Substitutions in a minibinder against a flavin reductase like domain-containing protein

The target was a flavin reductase like domain-containing protein from Pseudomonadota.

Target sequence: MLSQFTKLLTMNDKFDSDAFRKACGLWASGVSIVTTINKAGNPFGLTMNAVSSLSLTPPMFLVCVDNNSDTLGPMLETQIFGINMLCASQQSISNNFAKKGVNKFDNIDWCLGEFGIPLISGALLSIECSVYNVYEGGDHQIVCGLVKGWTSNDSDDDPLLYYRGGYQEFKR

Starting binder sequence: QKGLFEMTPDELRRYFEREAEGTDSVEYFSFYVSMFKLAKDTAASAARRKGSPYAARRARNFQRLVRVYEGLLAAAQ

A model of the two together, with the target as the first chain:
Amino acid sequence: MLSQFTKLLTMNDKFDSDAFRKACGLWASGVSIVTTINKAGNPFGLTMNAVSSLSLTPPMFLVCVDNNSDTLGPMLETQIFGINMLCASQQSISNNFAKKGVNKFDNIDWCLGEFGIPLISGALLSIECSVYNVYEGGDHQIVCGLVKGWTSNDSDDDPLLYYRGGYQEFKR
Amino acid sequence: QKGLFEMTPDELRRYFEREAEGTDSVEYFSFYVSMFKLAKDTAASAARRKGSPYAARRARNFQRLVRVYEGLLAAAQ
């Protein structure tokens, strides 16, 4: 009976991460590039759909950053980050920032925003944040950002959507 | 709420001083001097390559921010 109880408490041996990832894919989302810059002035970024609005007063967003991400260290060092919500035509940018690498920004149109944060040109919405608080969330950090400013694309562009582990067309 | 490009130098100074409260002021202002110089140089380069009045205006706005931060950095040292 203790052996069965111990097995229940150590469910990681039985946990099917691939099945859980597939199940989580049923929660449809947009796709964002979360950006920051280190103290040397080098930009960093990663593809992420684990973002959410958090508060109106004060204006806040949050992002959930993998503990192993190369973007987390610089973000915590400079205490600033951006959220760039992609449009449907920016799927290649999403794929580029989903991979590890040192040259993610080399062939991408980007600029620094008013608050010194790298922003992806042409995004539906780019938000510049300062780090407000950071909380542990298993194998991720929940980084809460105080919104310093935003720039929106006023065009009628469709969002880049992610559903069931793949990109989806926005139906009007 | 005004954007940074819309603020006067005095408004910018007061805003940046508030943002630096509770931090190492020399480190904070030094970082933003470097940051807005990079932003200015990037915008100026784009203005030369593309002949863009928009990029030229951004470069001038970033230069205004640099001047304010340089003044704050000098005062903090």

All structures and binding effects described here were computed, and none was measured.

1. The first mutant carried T42Q, in the binder's second helix, where threonine had made no lasting contact with the target. It was a far better predicted binder than the starting design and became the running best. Glutamine hydrogen-bonded to the backbone of target W110 and L112 and lay against C111, while binder F62 gained contact with target E114. The longer side chain probably let its amide reach a strand that threonine could not.

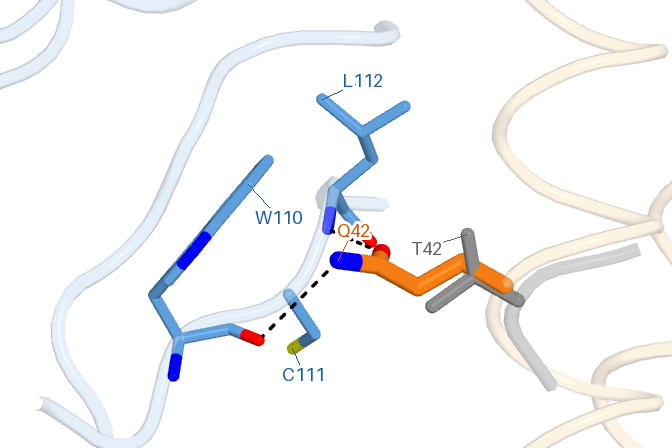
T42Q beside target W110, C111 and L112, with the old side chain in gray, the new one in orange and target residues in blue. These views use one predicted model apiece and draw its polar contacts as dashes; the text goes by what most predictions agree on, which may be fewer bonds.

2. Q42Y replaced that glutamine, which had spanned target W110, C111 and L112. Predicted binding was far poorer, so glutamine stayed. Tyrosine rested against target W110 and C111 and bonded to the W110 backbone, but the bond to L112 disappeared. Binder F62 also lost target E114, although binder F36 gained it. The bulky ring apparently could not place its hydroxyl where the amide had met the strand.

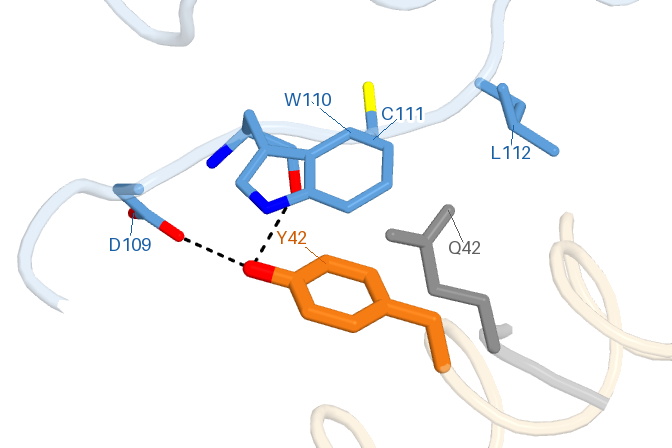
Q42Y with target D109, W110, C111 and L112.

3. In the third helix, R58W exchanged an arginine that hydrogen-bonded to the backbone of target L112. The result was a far poorer predicted binder, and it was set aside. The mutant could not be placed reliably on the target, leaving its contacts unknown. A rigid indole was plausibly a poor substitute for a long, flexible hydrogen-bond donor.

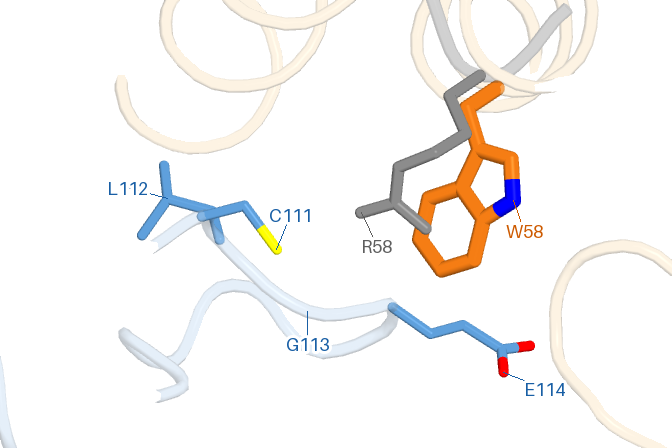
R58W with target C111, L112, G113 and E114.

4. L65I altered a third-helix leucine that only grazed target E114. This mutant was a better predicted binder and became the running best. Isoleucine touched E114 just as lightly, but binder F36 gained contact with target G116, and binder L38 with target L112. The residue's own contacts did not explain the gain; its different branching may have adjusted how the helices sat together.

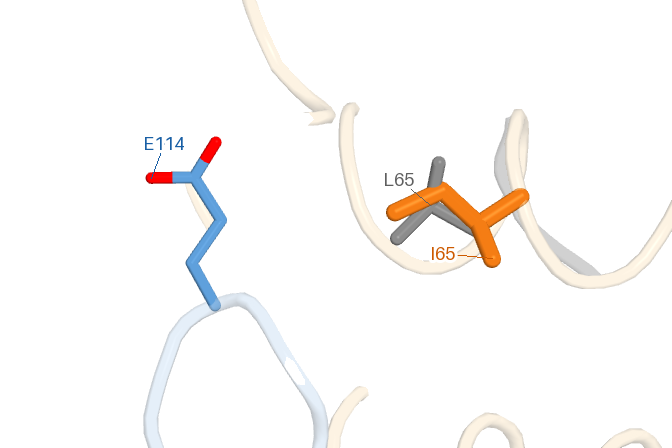
L65I with target E114.

5. S34D put a negative charge in the second helix, at a serine with no persistent target contact. Predicted binding was about the same, and the running best stood. Aspartate found no steady partner either, which probably explained the indifference.

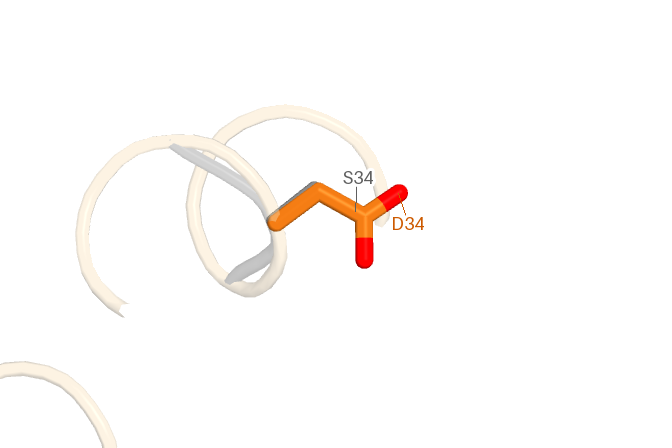
S34D, with no target residue near enough to be drawn.

6. Q42N shortened by one methylene the glutamine that, in the running best, touched target C111 and bonded to the L112 backbone. It made a far poorer predicted binder and was dropped. Asparagine held no steady contact, and binder L4, F5 and F62 lost interactions with target E114, though binder F36 gained one. Taken with threonine and tyrosine, this suggested that position 42 needed both a polar tip and the reach and shape to bring it to target L112.

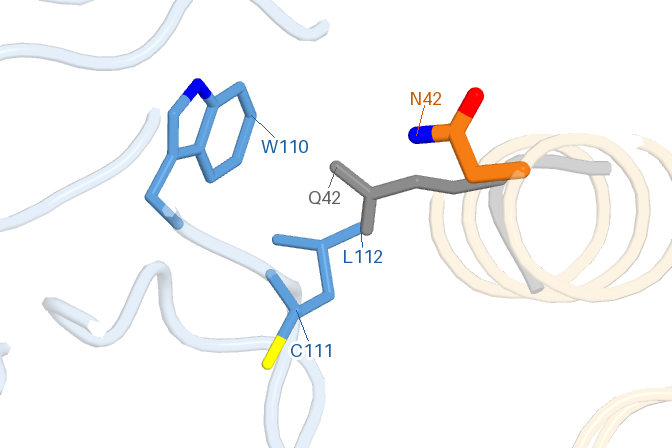
Q42N with target W110, C111 and L112.

7. Y32H changed a second-helix tyrosine that brushed target T78 and I80. The mutant was neither a better nor a poorer predicted binder, so tyrosine remained. Histidine made no stable contact, suggesting that the original light touch had contributed little.

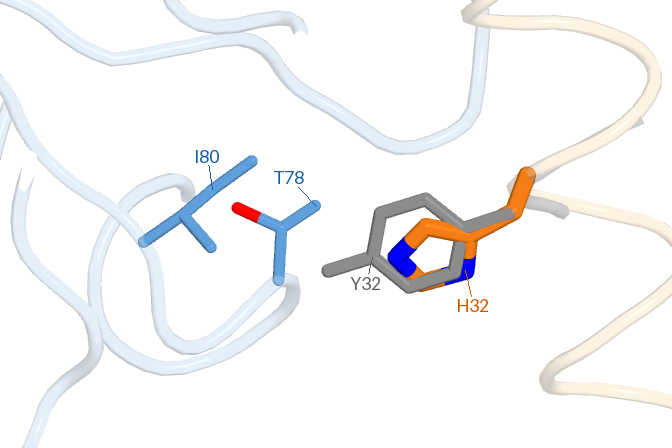
Y32H with target T78 and I80.

8. One helical turn earlier, Y28D replaced a tyrosine that had no regular partner on the target. The prediction hardly moved, and the substitution was not kept. Aspartate also stayed unengaged, so this large change in size and charge probably fell outside the working interface.

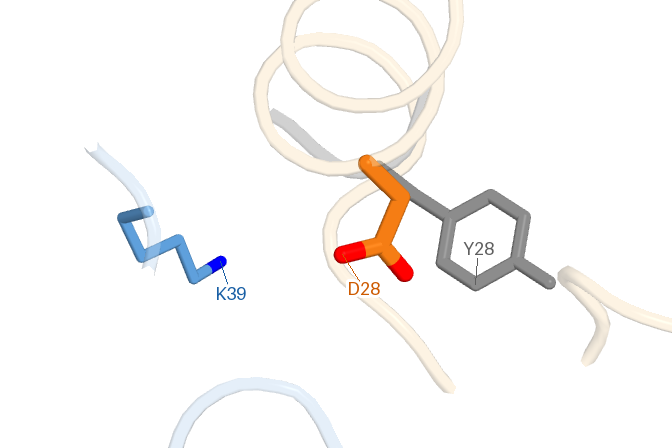
Y28D with target K39.

9. A39D was made at a second-helix alanine whose methyl group sat against target L112. This was a far poorer predicted binder, and alanine was retained. No dependable bound arrangement emerged for the mutant. Judging from the earlier structure, a larger, charged group would have crowded the target's leucine and shed water without a compensating partner.

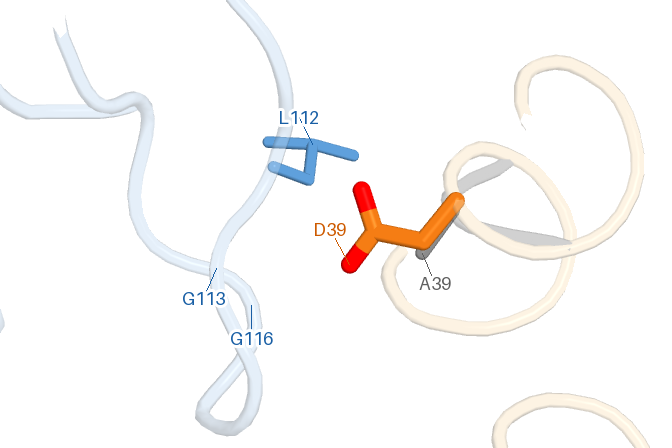
A39D laid onto the earlier design's pose, with target L112, G113 and G116.

10. M35L swapped a second-helix methionine that lay against target G116. A better predicted binder resulted, and it became the running best. Leucine kept that contact and added target I37, while the hydrogen bond from binder Y15 to target K148 and the salt bridge from binder E27 to target K39 were lost. A branched, less flexible side chain may have fitted this nonpolar patch well enough to outweigh those losses.

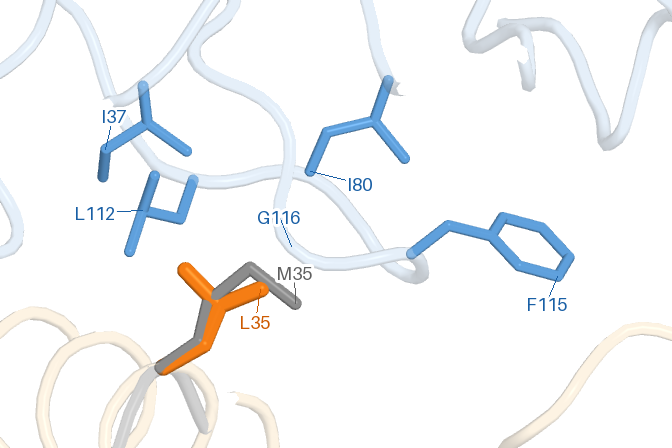
M35L with target I37, I80, L112, F115 and G116.

11. S34R placed a long, positive side chain at the serine that still lacked a steady target contact. It was a comparable predicted binder and was not carried forward. Arginine hydrogen-bonded to the backbone of target K39, and binder Y15 regained its bond to target K148. These bonds may have only repaid the cost of displacing water and ordering side chains, leaving serine, aspartate and arginine about equally acceptable.

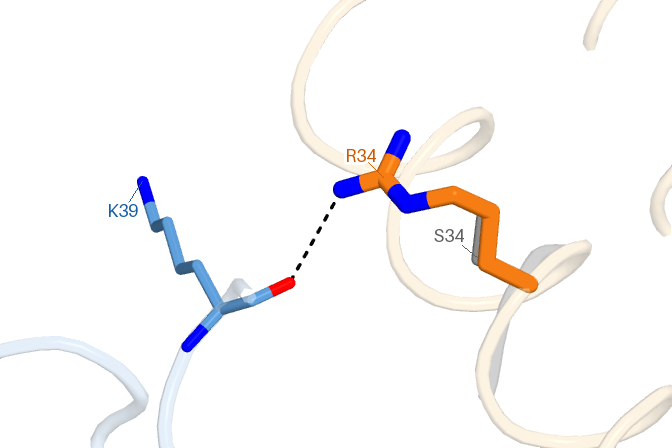
S34R with target K39.

12. R67E reversed the charge of a third-helix arginine that had no sustained contact with the target. Predicted binding stayed level, and the running best was unchanged. Glutamate made no contact either, so the position was probably too remote for its charge to matter.

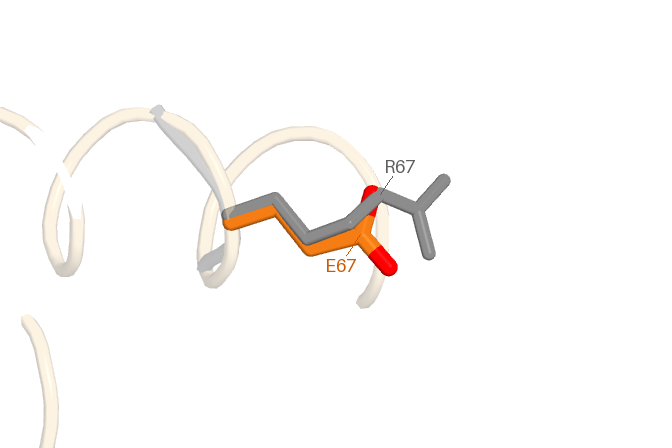
R67E, with no target residue close enough to be shown.

13. F36L removed a second-helix aromatic ring that pressed against target F115 and G116. The mutant proved a far poorer predicted binder and was discarded. Leucine only skimmed target E114 and G116, and binder L38 lost contact with target G41. Hydrophobic character alone seemed insufficient here: the broad ring probably covered the target loop in a way that the smaller leucine could not.

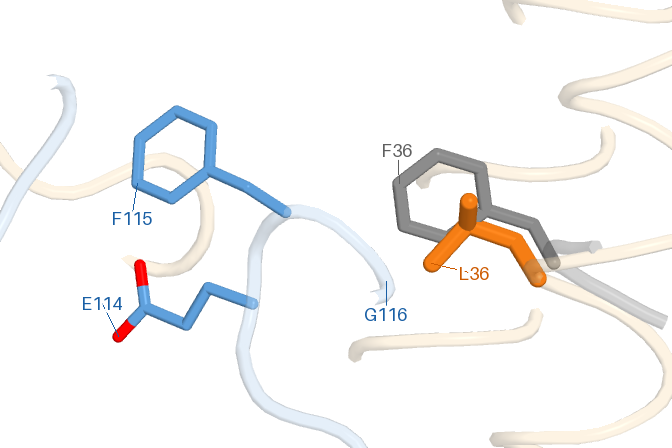
F36L with target E114, F115 and G116.

14. L38Y enlarged a second-helix leucine that touched target G41 and L112. The two designs were similar predicted binders, so leucine stayed. Tyrosine contacted target I37, W110 and L112, and the links from binder Y15 to target K148 and from binder E27 to target K39 returned. The site apparently had room for either side chain, but the added contacts brought no clear benefit.

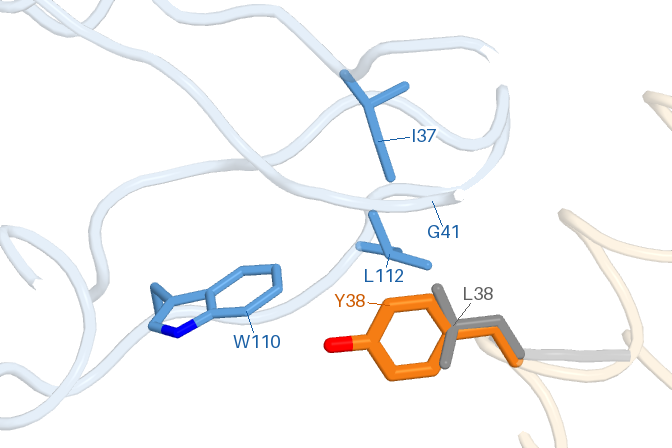
L38Y with target I37, G41, W110 and L112.

15. F31Y added a hydroxyl to a second-helix ring that rested on target K39 and T78. This gave a poorer predicted binder, and phenylalanine was kept. Tyrosine still met target K39 but no longer T78. The hydroxyl, needing space and a hydrogen-bond partner, may have shifted the ring away from the threonine.

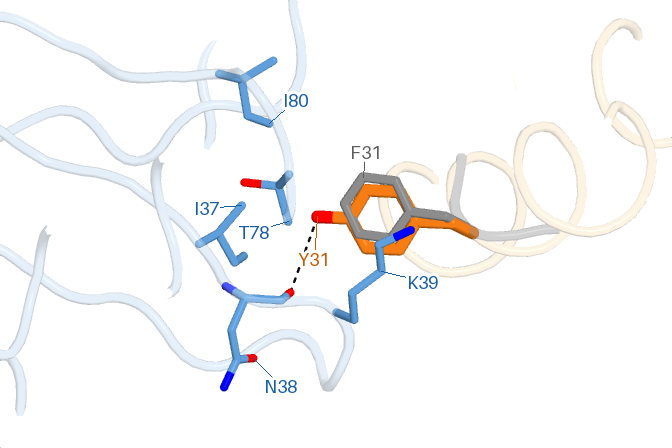
F31Y with target I37, N38, K39, T78 and I80.

The best design overall carried M35L/T42Q/L65I. It was a far better predicted binder than the starting design, and its interface was modelled with confidence.

Final binder sequence: QKGLFEMTPDELRRYFEREAEGTDSVEYFSFYVSLFKLAKDQAASAARRKGSPYAARRARNFQRIVRVYEGLLAAAQ

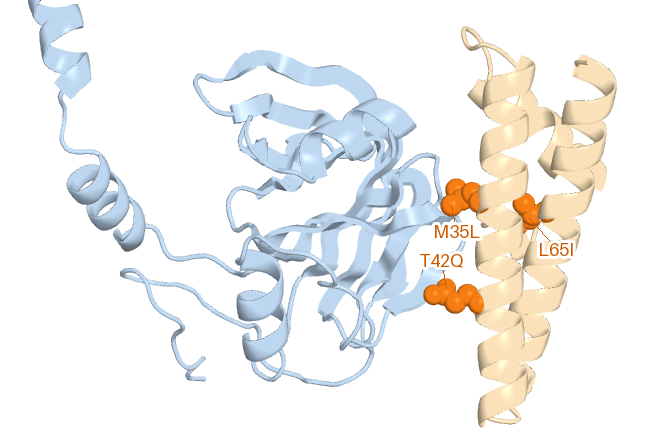
The whole final complex, with the target in pale blue, the binder in pale orange and the side chains changed by M35L/T42Q/L65I as orange spheres.

The predictions favored a binder that gripped the target's strand and loop from C111 to G116. Two long hydrogen-bonding side chains, binder Q42 and R58, reached the backbone of target L112. Nonpolar binder residues supplied the packing: phenylalanine at 36 against target F115 and G116, leucine at 35 against I37 and G116, a small alanine at 39 against L112, and phenylalanine at 31 against K39 and T78. Binder position 38 accepted leucine or tyrosine, and isoleucine was preferred at 65, perhaps indirectly. Binder L4, F5 and F62 also met the target loop, and binder E19 paired with target K148, but these were never varied.

The changes to avoid in the binder, by these predictions, were a shorter or aromatic residue at 42, tryptophan at 58, aspartate at 39, leucine in place of the ring at 36, and a hydroxyl on the ring at 31. The substitutions tried at 28, 32, 34 and 67 made little difference, even when one added a hydrogen bond to the target.